Mutations in a minibinder directed at a predicted thioesterase

The target was a predicted thioesterase with this sequence: MRHDVTETDTAIALGSGDVPVLATPRLIAWLEAATVRAAAPLLAPGQTTVGTAIRVAHVRATPVGGWVSVTAQAPEGAEGRRLTFRVQAVDGHGREIASGEVDRVVVDRDRFLTSAAD

The starting minibinder had this sequence: SIHRGRFRFPPGTSPNRILAKMDKGQIAPGPEEELEIADSIEDGSTILEFETENAALAAELNRLFEEELNQ

Predicted structure:
Amino acid sequence: MRHDVTETDTAIALGSGDVPVLATPRLIAWLEAATVRAAAPLLAPGQTTVGTAIRVAHVRATPVGGWVSVTAQAPEGAEGRRLTFRVQAVDGHGREIASGEVDRVVVDRDRFLTSAAD
Amino acid sequence: SIHRGRFRFPPGTSPNRILAKMDKGQIAPGPEEELEIADSIEDGSTILEFETENAALAAELNRLFEEELNQ
Repeated sequence: MRHDVTETDTAIALGSGDVPVLATPRLIAWLEAATVRAAAPLLAPGQTTVGTAIRVAHVRATPVGGWVSVTAQAPEGAEGRRLTFRVQAVDGHGREIASGEVDRVVVDRDRFLTSAAD
Repeated sequence: SIHRGRFRFPPGTSPNRILAKMDKGQIAPGPEEELEIADSIEDGSTILEFETENAALAAELNRLFEEELNQ
């Protein structure tokens, strides 16, 4: 999935020379969204997933006007209800800007919503 | 040198609220720098960890997360 980097996605990183660049928490949100999409084909009717952990390295700055492509690779096998996704982001030049893992847990949607309402 | 932080937030603290706090801070790696971020849930509490070689970035992360703990 492609994301353009706009002024609302940025921070002025320490050492960037006052150049606005893609903020780490914004990039993490895009990677997590990719795992939601990657999880969807793995679910039975009535199931959803909730995020339980992330482990992400952000290794390259992307200035405003650049773009990133995020991917999430679904696991080959599950450990019970836990799904661990390999995530990556690459910039418009094909350079890696982030990589890591996102854990999600498969839950029953109705049961989860009932617990959250209480 | 490597700077690390680990913070345990009270049960019910949303990881998304913590990430929003980072959005308000100037959190991004500089050129040729890495920032590792991990979050997880342990016994109902959100755990947030970071690792970076950038001392100024580490200081800013520590400041933001201490503020969140004291609210």

All structures and effects on binding were computed rather than measured.

1. The mutation p.Pro29His greatly reduced predicted binding, and the starting design remained the incumbent. Pro29, in a binder loop, had rested against target His58, whereas the mutant could not be placed reliably on the target. Proline is compact and restricts the backbone, so histidine may have spoiled both the fit and the shape of the loop.

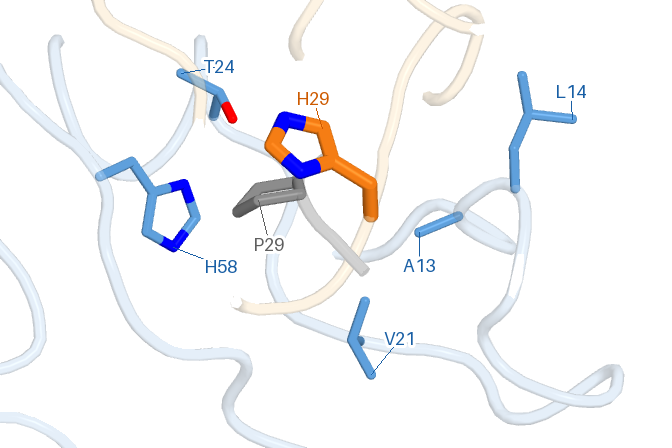
The p.Pro29His mutant is overlaid on the incumbent's pose, with the old side chain gray, the new one orange and target Ala13, Leu14, Val21, Thr24 and His58 blue. Dashes in these pictures mark polar contacts in a single prediction; the text counts only contacts that most of the models share.

2. With p.Ile37Val + p.Leu57Ser, the modelled interaction became much weaker. Ile37, in the binder's second strand, had packed against target Ile28 and hydrogen-bonded to Val56, backbone to backbone. Leu57, in the second helix, had only grazed target Leu14. No dependable complex emerged. Both mutations removed nonpolar bulk, and either could have been responsible.

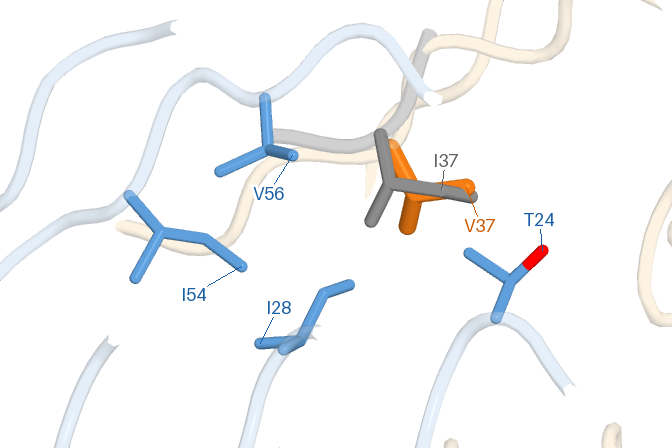
The p.Ile37Val mutation is superimposed on the incumbent's pose beside target Thr24, Ile28, Ile54 and Val56.

3. The calculation strongly disfavored p.Asn54Gly. Binder Asn54 lay in a loop and merely brushed target Leu14, yet the mutant had no well-defined binding position. So slight a contact did not explain the result, although glycine may have loosened the loop.

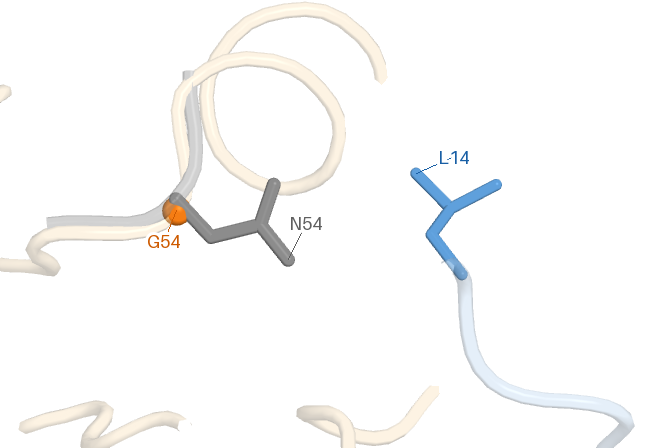
The p.Asn54Gly mutant is laid over the incumbent's pose near target Leu14.

4. The mutant p.Asp23Tyr + p.Glu33Val was expected to be a far weaker binder. Asp23, in the binder's first helix, had lain against target Pro25 and formed a salt bridge with Arg26, while binder Glu33 skimmed target Leu14, His58 and Val59 from a loop. The mutant's placement was uncertain. Loss of the charge pair was a plausible cause, though it was not tested alone.

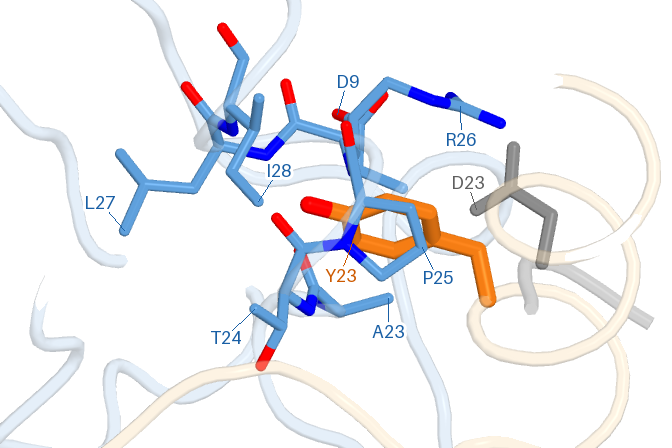
The p.Asp23Tyr mutation is overlaid on the incumbent's pose among target residues including Thr24, Pro25 and Arg26.

5. Predicted binding fell sharply with p.Ile27Leu + p.Ser40Met. Ile27, in a binder loop, had shared a backbone hydrogen bond with target Thr24 and packed against Pro25. Ser40, on the second strand, had lightly touched target Thr52 and Ala53. The mutant gave no trustworthy arrangement, and the effect of altered branching at position 27 could not be separated from that of added bulk at 40.

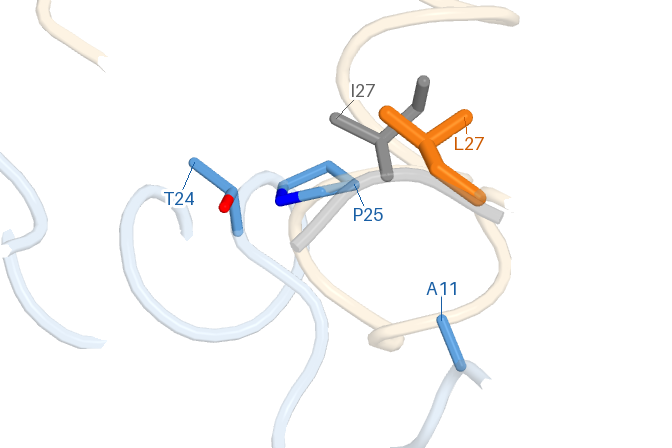
The p.Ile27Leu mutation is set on the incumbent's pose with target Ala11, Thr24 and Pro25.

6. The mutation p.Ala28Val made the modelled interaction far weaker. The methyl group of binder Ala28 had sat against target Ala13, loop against loop, and with valine the binding geometry became doubtful. This suggested little room for a branched side chain.

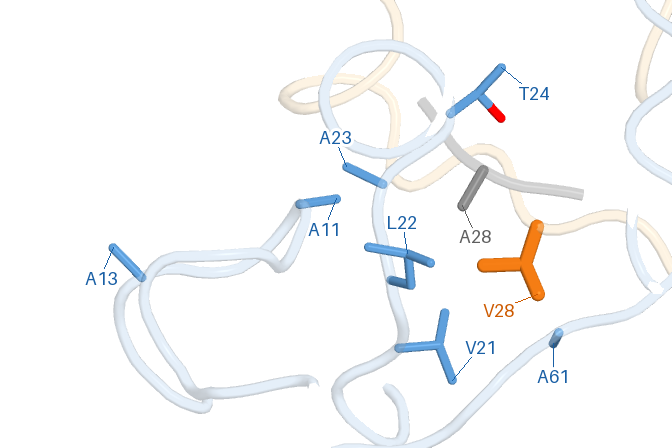
The p.Ala28Val mutation is shown among target residues including Ala11, Ala13, Val21 and Thr24.

7. Predicted binding was essentially unchanged by p.Gln26Lys, and the incumbent was kept. Gln26, in a binder loop, had packed against target Ile12, whereas lysine made only glancing contact with Ala11, Ile12 and Leu14. Another long, flexible, polar side chain was apparently acceptable here.

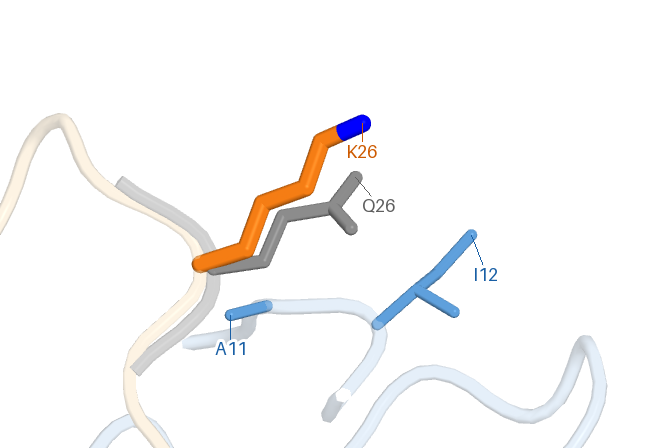
The p.Gln26Lys mutation is shown beside target Ala11 and Ile12.

8. The pair p.Glu33Asn + p.Leu35Met was heavily disfavored by the calculation. Binder Glu33 had been peripheral, but Leu35, on the second strand, had packed against target Thr24 and paired its backbone with His58. No reliable complex was obtained. Flexible methionine may have filled leucine's space poorly, although removal of the glutamate could also have mattered.

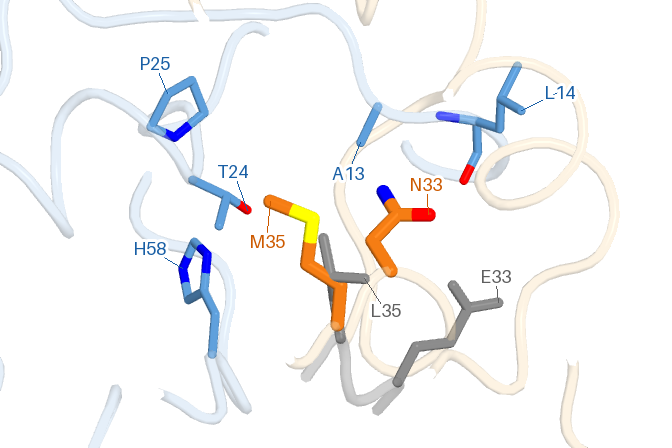
The mutant p.Glu33Asn + p.Leu35Met is overlaid on the incumbent's pose near target Ala13, Leu14, Thr24, Pro25 and His58.

9. With p.Leu19Phe + p.Glu60Lys, predicted binding was greatly improved, and this mutant became the incumbent. In the binder's first helix, Leu19 had packed against target Ile28, and phenylalanine reached Pro25 and Ile54 as well. In the second helix, Glu60 had made no steady contact, while lysine grazed target Leu14. Elsewhere, binder Gln26 gained packing against target Ala11, and binder Ile27 lost its packing against Pro25. Wider coverage of a nonpolar patch by the aromatic ring was the likeliest explanation, but neither mutation was tried alone.

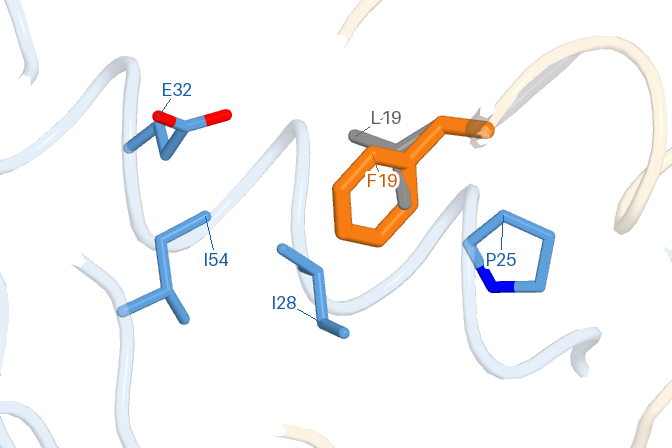
The p.Leu19Phe mutation is shown with target Pro25, Ile28, Glu32 and Ile54.

10. Against the new incumbent, p.Gln26Tyr was expected to be a much weaker binder. Binder Gln26 had packed against target Ala11 and hydrogen-bonded to the backbone of Ile12, and tyrosine kept only the packing. Since lysine had been tolerated in the earlier background, the rigid ring may have mattered as well as the lost bond.

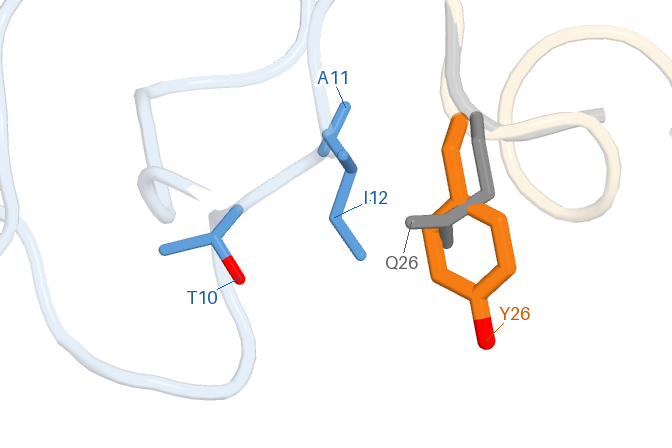
The p.Gln26Tyr mutation is shown next to target Thr10, Ala11 and Ile12.

11. The modelled interaction weakened markedly with p.Leu35Gln + p.Ala38Lys. Both positions lay on the binder's second strand, where Leu35 had met target Thr24 and His58, and Ala38 had rested against target Arg55. The mutant could not be positioned with confidence. Glutamine made a packing residue polar and lysine would have brought positive charge near an arginine, so either might have done the damage.

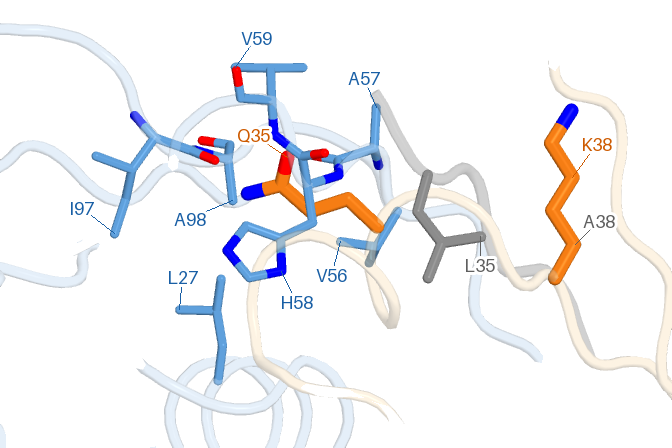
The mutant p.Leu35Gln + p.Ala38Lys is laid over the incumbent's pose near target residues including Val56, Ala57, His58 and Val59.

12. The combination p.Ile27Trp + p.Asp39Pro severely reduced predicted binding. Binder Ile27 had hydrogen-bonded to target Thr24 through its backbone. Asp39, on the second strand, had packed against target Ile54 and bonded to its backbone through both main chain and side chain. No credible complex remained. Proline lacks an amide hydrogen and probably disturbed the strand pairing, though the large tryptophan may also have interfered.

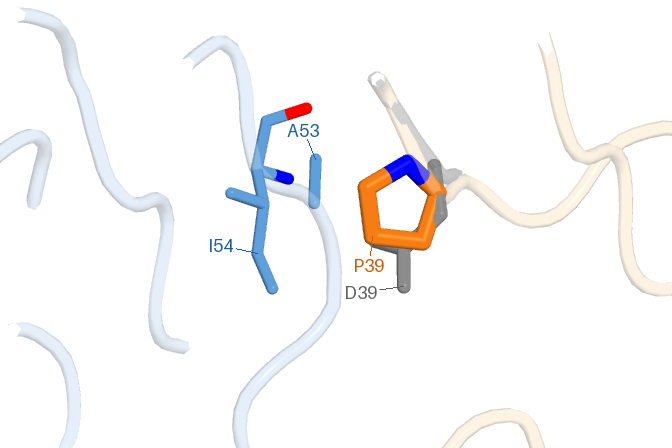
The p.Asp39Pro mutation is superimposed on the incumbent's pose beside target Ala53 and Ile54.

13. The calculation favored p.Glu34Arg, which was carried forward in a new incumbent. This binder loop position packed against target Val59 both before and after, so the contacts did not explain the gain. Either side chain could offer methylene groups to the valine, and the reversed charge may have acted over a longer range.

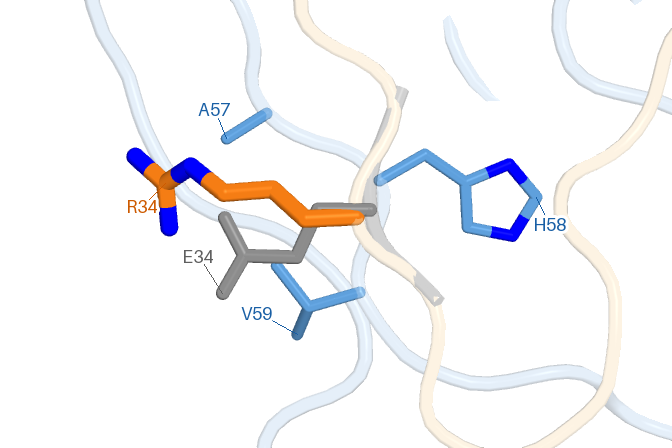
The p.Glu34Arg mutation is shown with target Ala57, His58 and Val59.

14. The mutation p.Asp39Trp left predicted binding about the same and was not retained. Tryptophan preserved the binder's backbone pairing with target Ile54 and extended its packing to Gly51, Thr52 and Ala53. However, the aspartate's side-chain hydrogen bond disappeared, as did a bond from the backbone of binder Ile27 to target Thr24. The gains and losses may have cancelled.

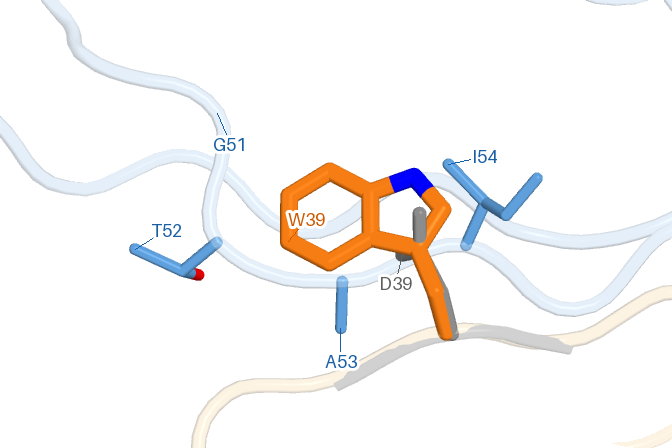
The p.Asp39Trp mutation is shown along target Gly51, Thr52, Ala53 and Ile54.

15. With p.Glu36Tyr + p.Asp39Leu, the modelled interaction got stronger, and both mutations entered the incumbent. On the binder's second strand, Glu36 had packed against target Ala57, whereas tyrosine lay across Arg55, Val56 and Ala57. Binder Leu39 gave up the side-chain hydrogen bond but kept the backbone pairing and packing with target Ile54. Broader aromatic coverage and a nonpolar partner for isoleucine were both plausible benefits, with their shares unresolved.

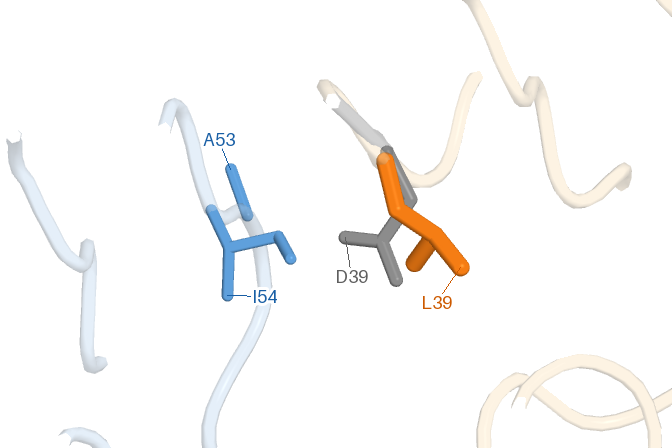
The p.Asp39Leu mutation is shown beside target Ala53 and Ile54.

16. A large reduction in predicted binding followed p.Ile37Trp. Like isoleucine, tryptophan packed against target Ile28 and kept the backbone bond to Val56. It also reached target Ile54, but binder Leu39 lost its own packing there. The bulky ring probably crowded an already well-filled part of the interface.

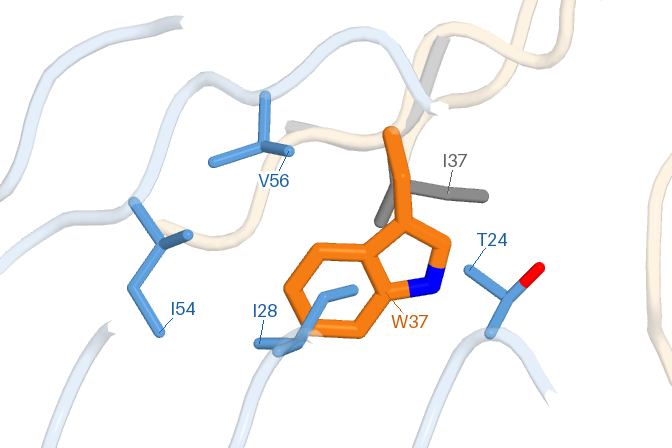
The p.Ile37Trp mutation is shown among target Thr24, Ile28, Ile54 and Val56.

17. The mutant p.Ala28Leu was strongly disfavored by the calculation. In the incumbent, binder Ala28 lightly touched target Ala11, Ala13 and the stretch from Val21 to Thr24, while leucine pressed against Ala11, Ala13 and Val21. Taken with the valine result, this suggested a shallow recess that a larger side chain could enter only at the cost of strain.

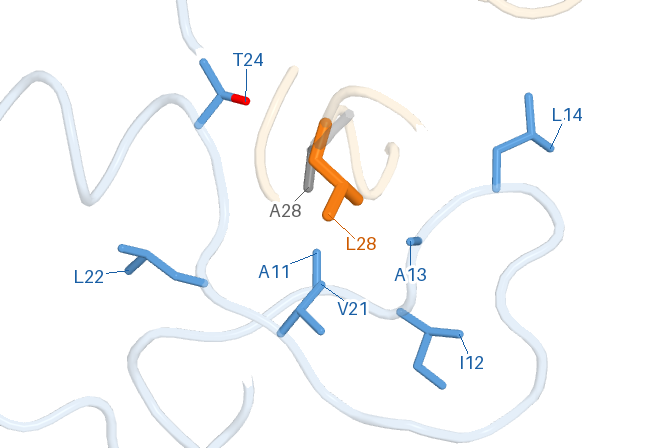
The p.Ala28Leu mutation is shown among target residues including Ala11, Ala13 and Val21.

The best design overall carried p.Leu19Phe + p.Glu34Arg + p.Glu36Tyr + p.Asp39Leu + p.Glu60Lys and was expected to be a far stronger binder than the starting design. Its complex was predicted with confidence, and its sequence was: SIHRGRFRFPPGTSPNRIFAKMDKGQIAPGPEERLYIALSIEDGSTILEFETENAALAAKLNRLFEEELNQ

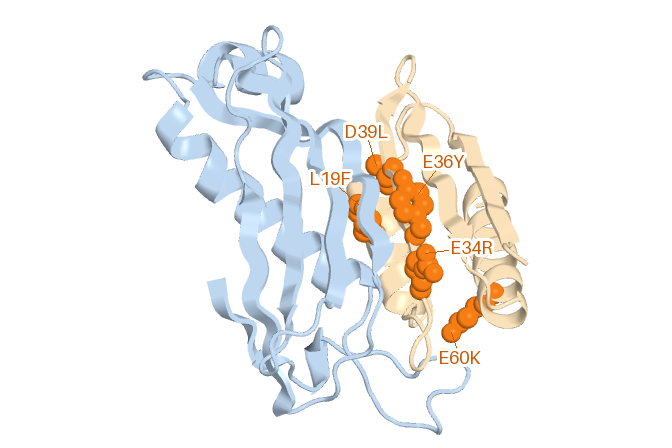
The whole final complex is shown with the target pale blue, the binder pale orange and the side chains that differ from the start as orange spheres.

The predictions favored a binder strand paired with the target's backbone, with binder Leu35, Ile37, Leu39 and Ile41 hydrogen-bonded to target His58, Val56, Ile54 and Thr52, respectively. Medium-sized aliphatic side chains suited positions 35, 37 and 39, although 39 also tolerated tryptophan. The preferred design placed an aromatic residue at binder position 19 over target Pro25, Ile28 and Ile54, another at 36 across target Arg55 to Ala57, and lysine at 60 against target Leu14, each tested only as part of a pair. Arginine at binder position 34, beside target Val59, was favored on its own.

Around this core, the predictions favored keeping binder Asp23 opposite target Arg26, a flexible polar residue at 26, the Ile27 backbone bonded to target Thr24, a small alanine at 28, proline at 29 and asparagine at 54. They argued against larger side chains at 28, tyrosine at 26 and tryptophan at 37. On the less direct evidence of paired mutations, they also argued against glutamine at 35, lysine next to target Arg55 and proline within the pairing strand.